Design review of a nanobody against an Actinomycetes DJ-1/PfpI domain-containing protein

Target sequence, possibly one domain of the full protein: MSLAQQKVVVLAYSGYQELDFWYPVLRGREEGATVHVVAAAAGAESILGYPVIPDTDAADLDPASVDVIIAPGVAPWDLPQPSGAQVALVTAVHAAGGRVASVGNGASVVAQAIGAQAERVVSADGTNDLAEFFATLRRGV

Starting nanobody sequence: QVQLQESGGGLVQAGGSLRLSCAVSGIIVSLYNMYWYRQAPGKQRELVAIIVVDDYIYYADSAKGRFTISRDNTKNTVYLQMDNLKPEDTAVYYCNAILGTGDYWGQGTQVTVSS

The predicted pose of the binder on its target:
């Protein structure tokens, strides 16, 4: 199984953990997925202060076209602060039949948007689980 | 105990309007994301609109331009104003809230749009 030709959205919010964010972005693109980064219009900075500029606004995405939406974690001493647009996008992608995924404390974004018990959810606890996390995404559900 | 109660449904001619209400008790509505869904006979439940705690509003394509979600924090109530109704809007409409403790739904209110 692969992510080839799938549309993947990765959320970015300030404080994003470098690996939680870039690993699925880069691995998804390597597998032939179309990967969109969605952040607030001003962008987001990682824990280390490196900026990312979004390539797509949440409002411009058709949620029914998104196969997987991923909420990365932030620093373990903090919690993600997603915008309302990012939260609504997670809900809308899930409601349209897409899969929802999270890494680390990105799970709080998923819980806010679709609840802790929702179906079609894939999660990783953190950086040590990223390879298995991505393998699970590749297999589908 | 969290309870959601929809009202305001009914029979309306195509092109008409209805205002749905979702009265909420057990939580403060301004502290949670609030949702409207609908389910037509023989179809899966679909998302209609979201109002996020930061007042960001999302509409599904089927609702854009015709429906307006809002809330009145003093009445602890969420509304769905539905204008220019079409027969395909016929469905049971549900109010929904998601909490850490669970996923809460109202009993639904029937909207029937005749041609």
């Amino acid at each position: 199984m692969s992510l080839a030709q799938q549309k993947v959205v990765v959320l970015a919010y300030s404080g994003y953990q470098e690996l939680d964010f870039w690993y699925p972005v880069l691995r998804g693109r390597e597998e032939g997925a179309t990967v969109h980064v969605v952040a607030a219009a001003a962008g987001a900075e990682s824990i280390l202060g490196y900026p990312v500029i979004p390539d797509t606004d949440a409002a411009d995405l058709d949620p029914a076209s998104v196969d997987v939406i991923i909420a990365p974690g932030v620093a373990p001493w903090d919690l993600p602060q997603p915008s309302g647009a990012q939260v609504a996008l997670v809900t809308a992608v899930h409601a349209a039949g897409g899969r929802v995924a999270s890494v680390g404390n990105g799970a709080s974004v998923v819980a806010q948007a679709i609840g802790a018990q929702a179906e079609r959810v894939v999660s990783a606890d953190g950086t040590n689980d990223l390879a298995e996390f991505f393998a699970t995404l590749r297999r589908g559900v | 105990q969290v309870q959601l109660q929809e009202s305001g449904g009914g029979l309306v001619q195509a092109g008409g309007s209805l205002r749905l209400s979702c009265a909420v008790s057990g939580i403060i509505v301004s502290l949670y994301n609030m949702y409207w869904y609908r389910q037509a006979p023989g179809k899966q439940r679909e998302l209609v609109a979201i109002i996020v705690v930061d007042d960001y509003i999302y509409y599904a394509d089927s609702a854009k331009g015709r429906f307006t979600i809002s809330r009145d924090n003093t009445k602890n109530t969420v509304y769905l104003q539905m204008d220019n109704l079409k027969p395909e809007d016929t469905a049971v409409y549900y109010c929904n809230a998601i909490l850490g403790t669970g996923d809460y739904w109202g009993q639904g209110t029937q909207v029937t749009v005749s041609s």

The site is mostly helical and rich in small side chains. The binder's CDR2 lies over target P63, G84, A85, A88, T91 and A92, and its framework L47 meets target A92 and A95. CDR1 reaches target T91 and A113, and CDR3 reaches I114. Numbering is sequential along each chain and follows no antibody scheme. All structures and binding outcomes here are computed predictions, with nothing measured in an assay.

Every edit is to the binder, and each trial is compared with the baseline, the best design up to that point.

Trial 1 is Y58W in CDR2, where the tyrosine rests against target P63, A88 and A92. Due to this edit, the predicted interaction is reinforced, and W58 joins the baseline. The tryptophan keeps A88 and A92 but gives up P63, and binder D61 no longer sits near the like-charged target D62. Broader cover of the alanines and less repulsion may both contribute.

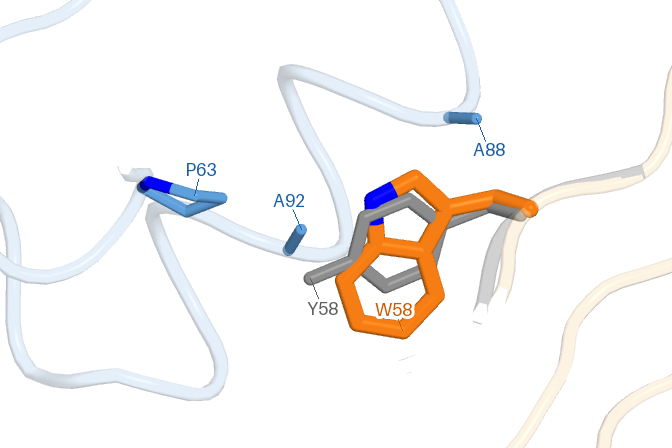
Y58W beside target P63, A88 and A92, with the old side chain gray, the new one orange and target residues blue. Throughout, dashed lines are the polar contacts of just the one model drawn; a bond that most other predictions lack is treated as absent in the text.

Trial 2 is V52A, shortening a CDR2 valine that contacts target G84. If it is introduced, binding is predicted to weaken. The alanine still meets G84, and binder N33 and Y35 gain hydrogen bonds, but Y56 loses target G84 and W58 loses target A88. The valine may help seat those rings.

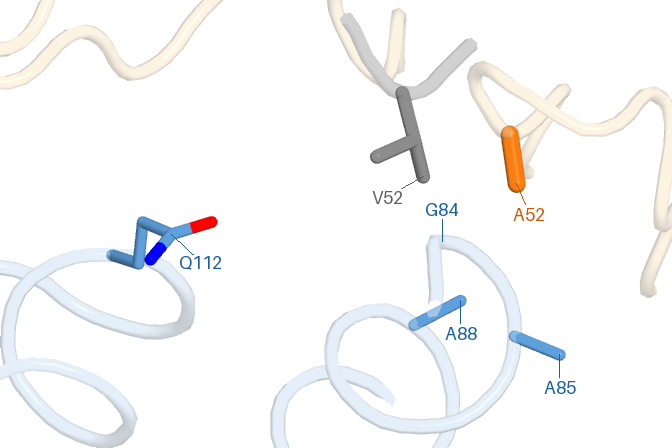
V52A with target G84, A85, A88 and Q112.

Trial 3 combines I50V and Y56E in CDR2. The isoleucine lies against target A88 and T91, and the tyrosine covers G84, A85 and A88. For predicted binding, the pair is severely detrimental. The binder can no longer be placed reliably. Both edits remove nonpolar surface, but this trial cannot separate their effects.

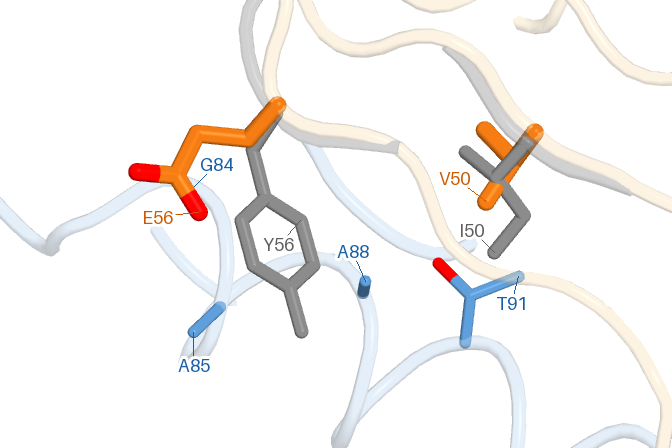
I50V and Y56E laid onto the earlier design's pose, with target G84, A85, A88 and T91.

Trial 4 is Y56N, replacing the ring over target G84, A85 and A88 with a short amide. The prediction flags it as probably far looser than the baseline. No dependable binding arrangement emerges. Glycine and alanine leave a flat stretch of helix exposed, which a ring likely covers better than asparagine can.

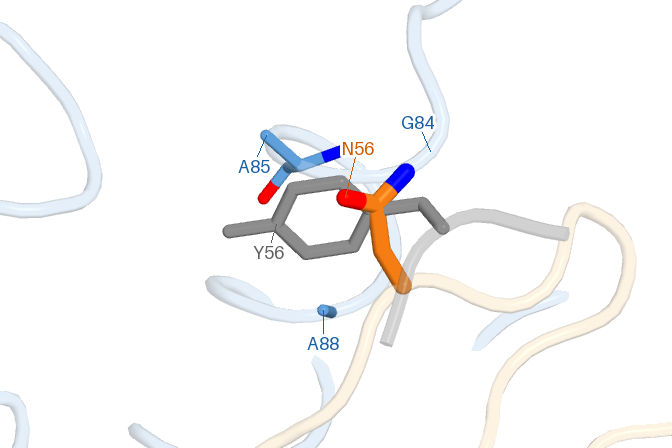
Y56N with target G84, A85 and A88.

Trial 5 is Y56E alone, putting a carboxylate where the ring meets that same patch. In the model, it may render the binder far less potent than the baseline. Placement is again uncertain, plausibly because a charge suits this nonpolar surface poorly. Y56E is enough to account for trial 3, leaving the effect of I50V unknown.

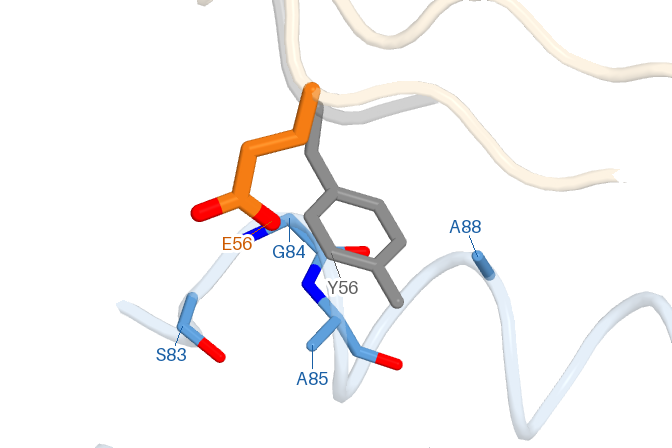
Y56E laid onto the earlier design's pose, with target S83, G84, A85 and A88.

Trial 6 pairs V52A with G100L. The valine touches target G84, while the CDR3 glycine has no lasting contact. By prediction, this mutant should bind less avidly than the baseline. A52 keeps G84, L100 finds no regular partner, and W58 again loses target A88. The resemblance to trial 2 suggests that V52A is responsible.

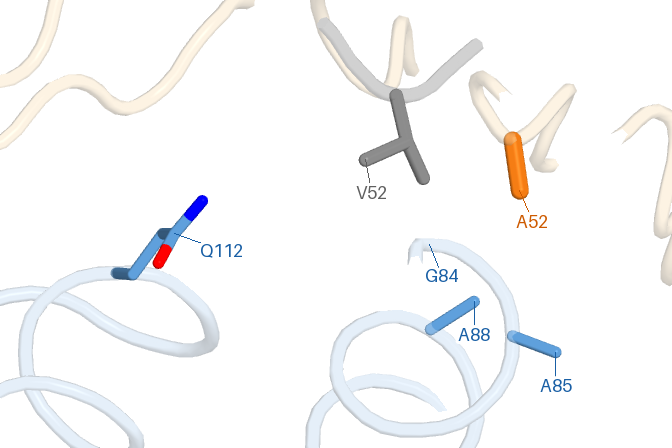
V52A with target G84, A85, A88 and Q112.

Trial 7 is Y35W in CDR1, where the tyrosine contacts target T91 and hydrogen-bonds to the A113 backbone. Due to this edit, the modelled interaction is undermined. W35 lies against both residues and hydrogen-bonds to T91 instead, while binder I98 gains target G115. These contacts do not explain the decline, though the larger ring may be awkward to accommodate.

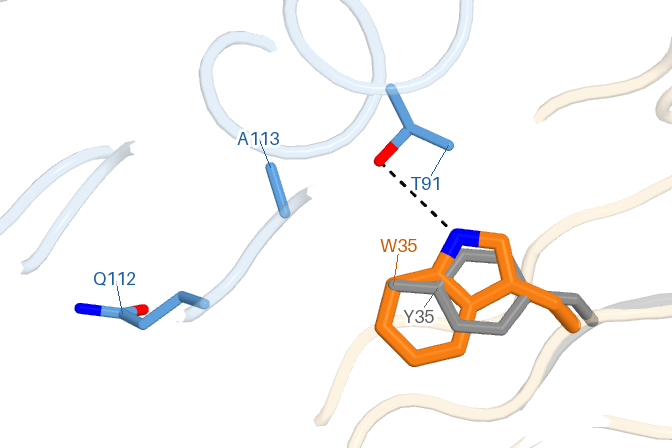
Y35W with target T91, Q112 and A113.

Trial 8 is D54N, at a CDR2 aspartate hydrogen-bonded to the backbone of target G84. If it is introduced, binding is expected to weaken sharply. The asparagine only grazes G84, and the bond is gone. G84 begins a helix, where exposed backbone NH groups tend to attract a carboxylate, so a neutral amide is probably a poor substitute despite its similar shape.

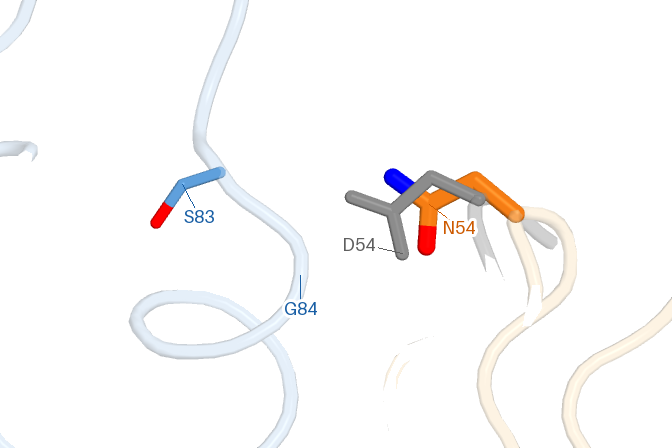
D54N with target S83 and G84.

Trial 9 combines N33H and I50L. The CDR1 asparagine brushes target V87 and Q112, and the isoleucine sits on A88 and T91. For computed binding, the combination is highly detrimental. The model finds no convincing placement. Leucine's different branching or histidine's added bulk could spoil the fit, but neither is tested alone.

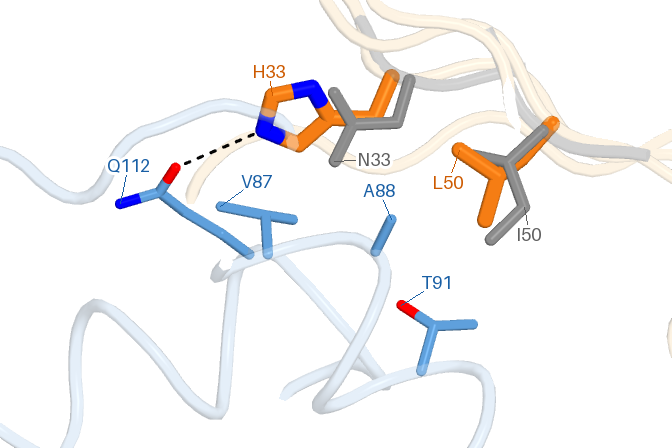
N33H and I50L with target V87, A88, T91 and Q112.

Trial 10 is I50Y, exchanging the isoleucine on target A88 and T91 for an aromatic ring. It is flagged in the prediction as probably much looser than the baseline. The bound position becomes unclear, perhaps because there is too little room for tyrosine against the helix.

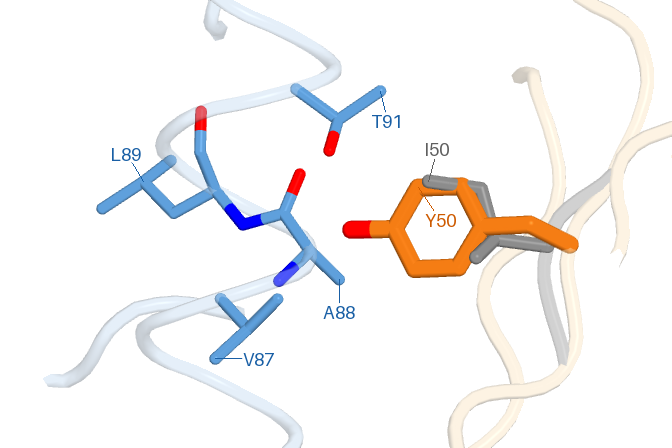
I50Y laid onto the earlier design's pose, with target V87, A88, L89 and T91.

Trial 11 joins V53G in CDR2 with I98Y in CDR3. The valine lightly touches target Q112, and the isoleucine rests on target I114. The pair may render the binder much less potent, according to the model. No trustworthy pose remains to inspect. A more flexible CDR2 and a disrupted contact between the isoleucines are both possible causes.

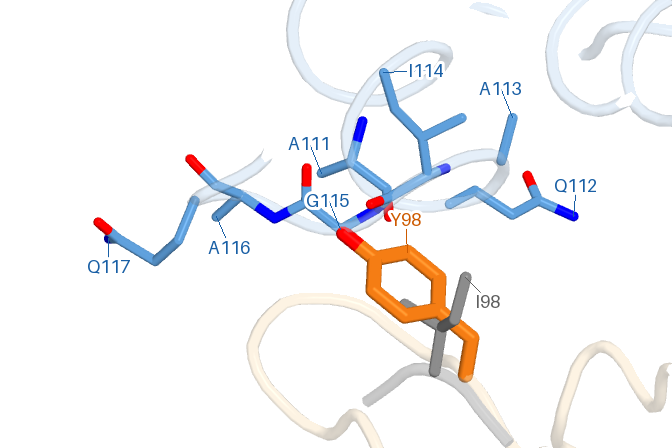
I98Y laid onto the earlier design's pose, with target residues A111 through Q117.

Trial 12 combines Y35R and D54N, replacing the residues that hydrogen-bond to the target backbone at A113 and G84, respectively. This mutant is expected to bind far less avidly than the baseline. Its placement is unresolved. Since D54N causes a large drop by itself, little can be inferred about the arginine.

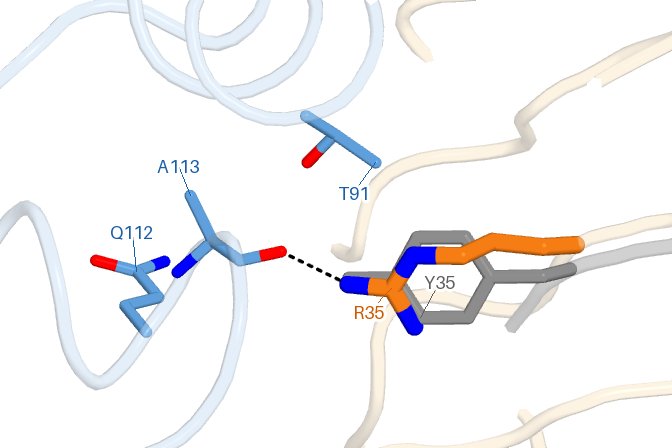
Y35R with target T91, Q112 and A113.

Trial 13 makes Y35W and D54W, at those same partners of target A113 and G84. Due to these edits, the predicted interaction is badly undermined. The model cannot dock the variant with confidence. Y35W is already unfavorable alone, and losing the carboxylate at the end of the helix probably adds to the cost.

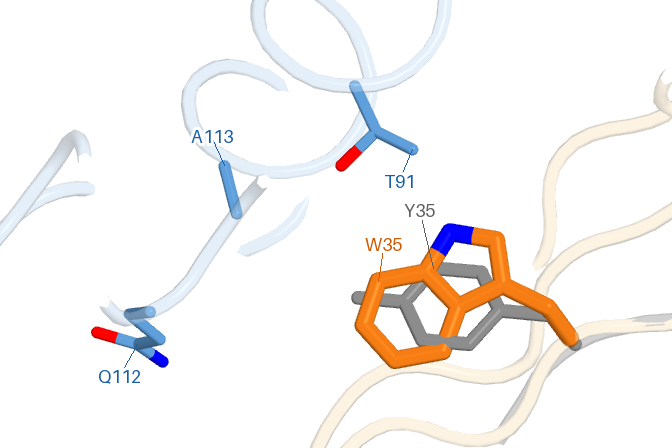
Y35W with target T91, Q112 and A113.

Trial 14 is Y35G, removing the side chain that touches target T91 and bonds to A113. If it is introduced, binding is predicted to improve, so G35 enters the baseline. The glycine makes no persistent contact, but binder V52 now reaches target V87, and binder G100 forms a backbone-to-backbone hydrogen bond with target A116. Removing the ring may let the surrounding loops settle better, outweighing the contacts it made.

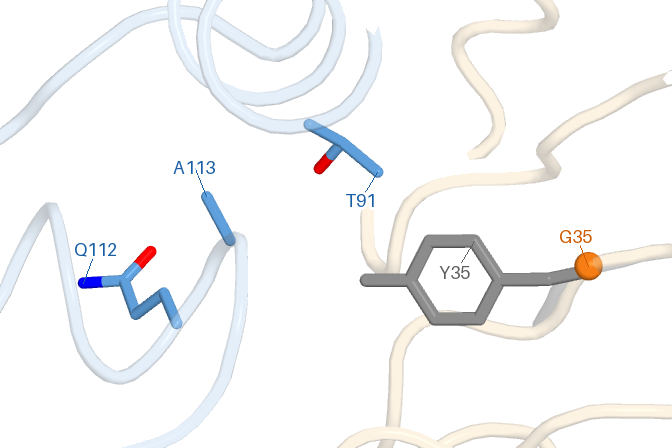
Y35G with target T91, Q112 and A113.

Trial 15 is G102V, at a CDR3 glycine that skims target G115 and A116. For modelled binding, it is detrimental. The valine has no consistent contact, and although binder T101 gains target A116, V52 loses target V87. A branched side chain may restrict the loop and shift how the binder sits.

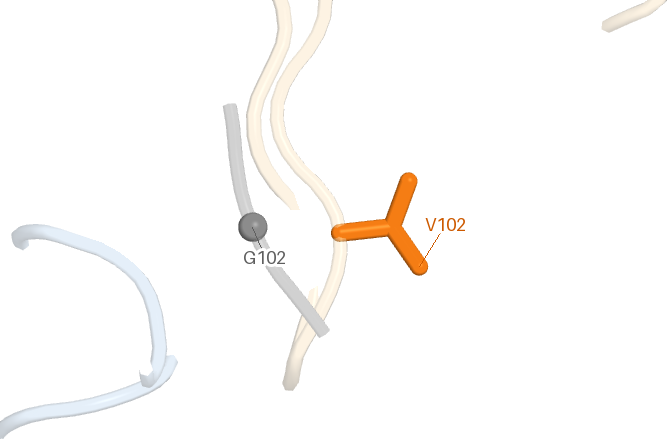
G102V, with no target residue close enough to be drawn.

Trial 16 combines G35H and G100L. G35 has no regular target partner, while G100 holds the backbone bond to target A116. The prediction flags the pair as probably tighter than the baseline, and both edits are carried forward. H35 just reaches target T91 and L100 brushes A111 and A116, while the backbone bond and V52's contact with target V87 disappear. These light contacts do not explain the gain, and neither edit can take the credit alone.

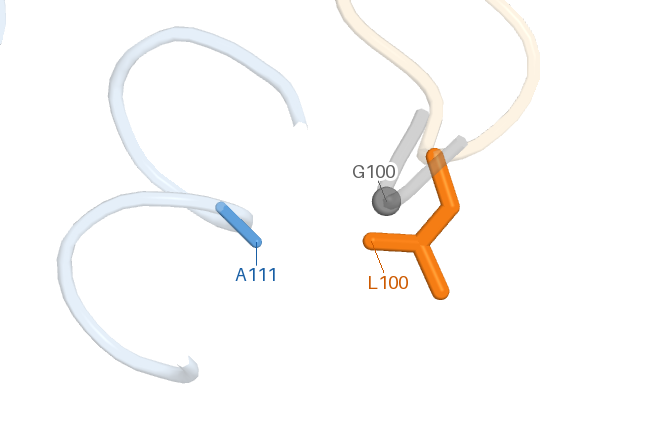
G100L with target A111.

Trial 17 is D54Y, at the aspartate bonded to the backbone of target G84. By prediction, it may render the binder far less potent than the baseline. The tyrosine finds no stable contact, and binder V52 also loses G84. As with D54N, the end of the helix appears to need a small, charged acceptor.

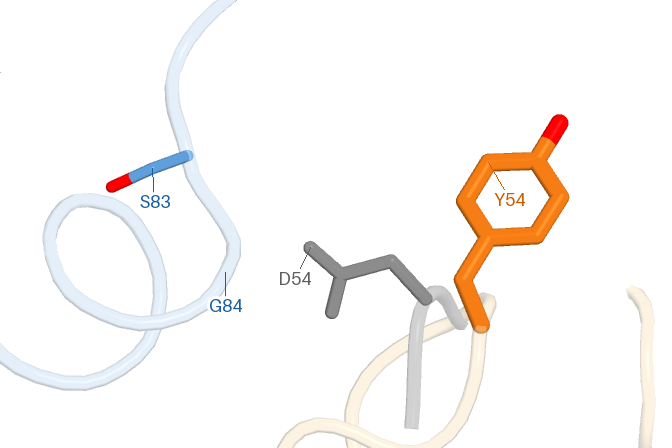
D54Y with target S83 and G84.

Trial 18 pairs N33S with Y56F. In this baseline N33 hydrogen-bonds to the backbone of target Q112, and Y56 covers G84, A85 and A88. The mutant should, as modelled, bind less avidly than the baseline. F56 keeps the ring's contacts and V52 gains target V87, but S33 loses the bond and only grazes V87. That lost bond is a plausible cause, though the missing tyrosine hydroxyl may also matter.

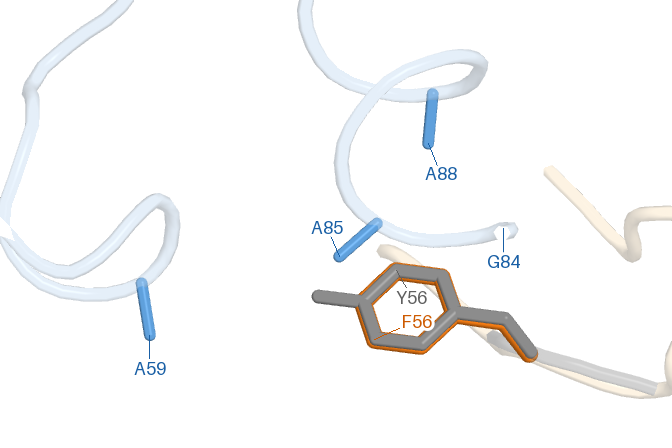
Y56F with target A59, G84, A85 and A88.

The best design overall comes from trial 16 and differs from the start by Y35H, Y58W and G100L. It is predicted to bind far better than the starting nanobody, with a confidently modelled interface.

Final sequence: QVQLQESGGGLVQAGGSLRLSCAVSGIIVSLYNMHWYRQAPGKQRELVAIIVVDDYIWYADSAKGRFTISRDNTKNTVYLQMDNLKPEDTAVYYCNAILLTGDYWGQGTQVTVSS

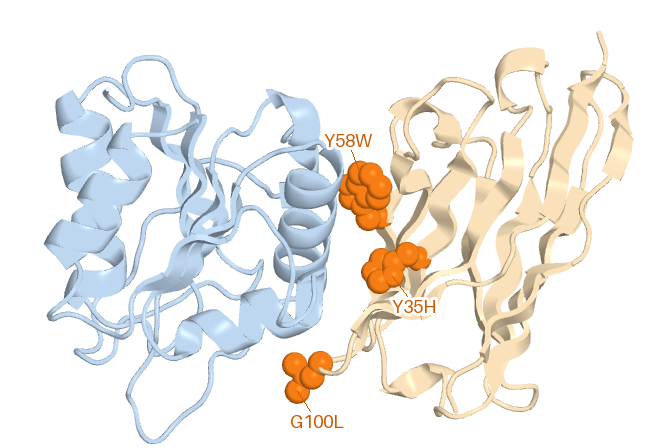
The whole final complex, with the target pale blue, the binder pale orange and the side chains that differ from the start as orange spheres.

The predictions favor a binder that covers the small side chains of the target helix from G84 to A95 with well-fitted nonpolar groups. CDR2 carries most of this. It favors an aromatic ring at 56 over target G84, A85 and A88, tryptophan at 58 over A88 and A92 (and P63 in the final model), isoleucine at 50 against A88 and T91, and valine at 52 beside G84. Aspartate at 54 supplies a hydrogen bond at the start of the helix, and every variant lacking it fares far worse.

Around this core, the final model has binder L47 on target T91, A92 and A95, binder I98 on target I114, and binder N33 bonded to the target Q112 backbone, though none of these is edited alone. At binder position 35, the predictions prefer glycine to tyrosine or tryptophan, and histidine together with L100 does better still. They argue against asparagine or glutamate at 56, tyrosine at 50, alanine at 52 and valine at 102. Added contacts alone are a poor guide here, since tryptophan at 35 gains some and lowers predicted binding, while glycine gives up those of the tyrosine and raises it.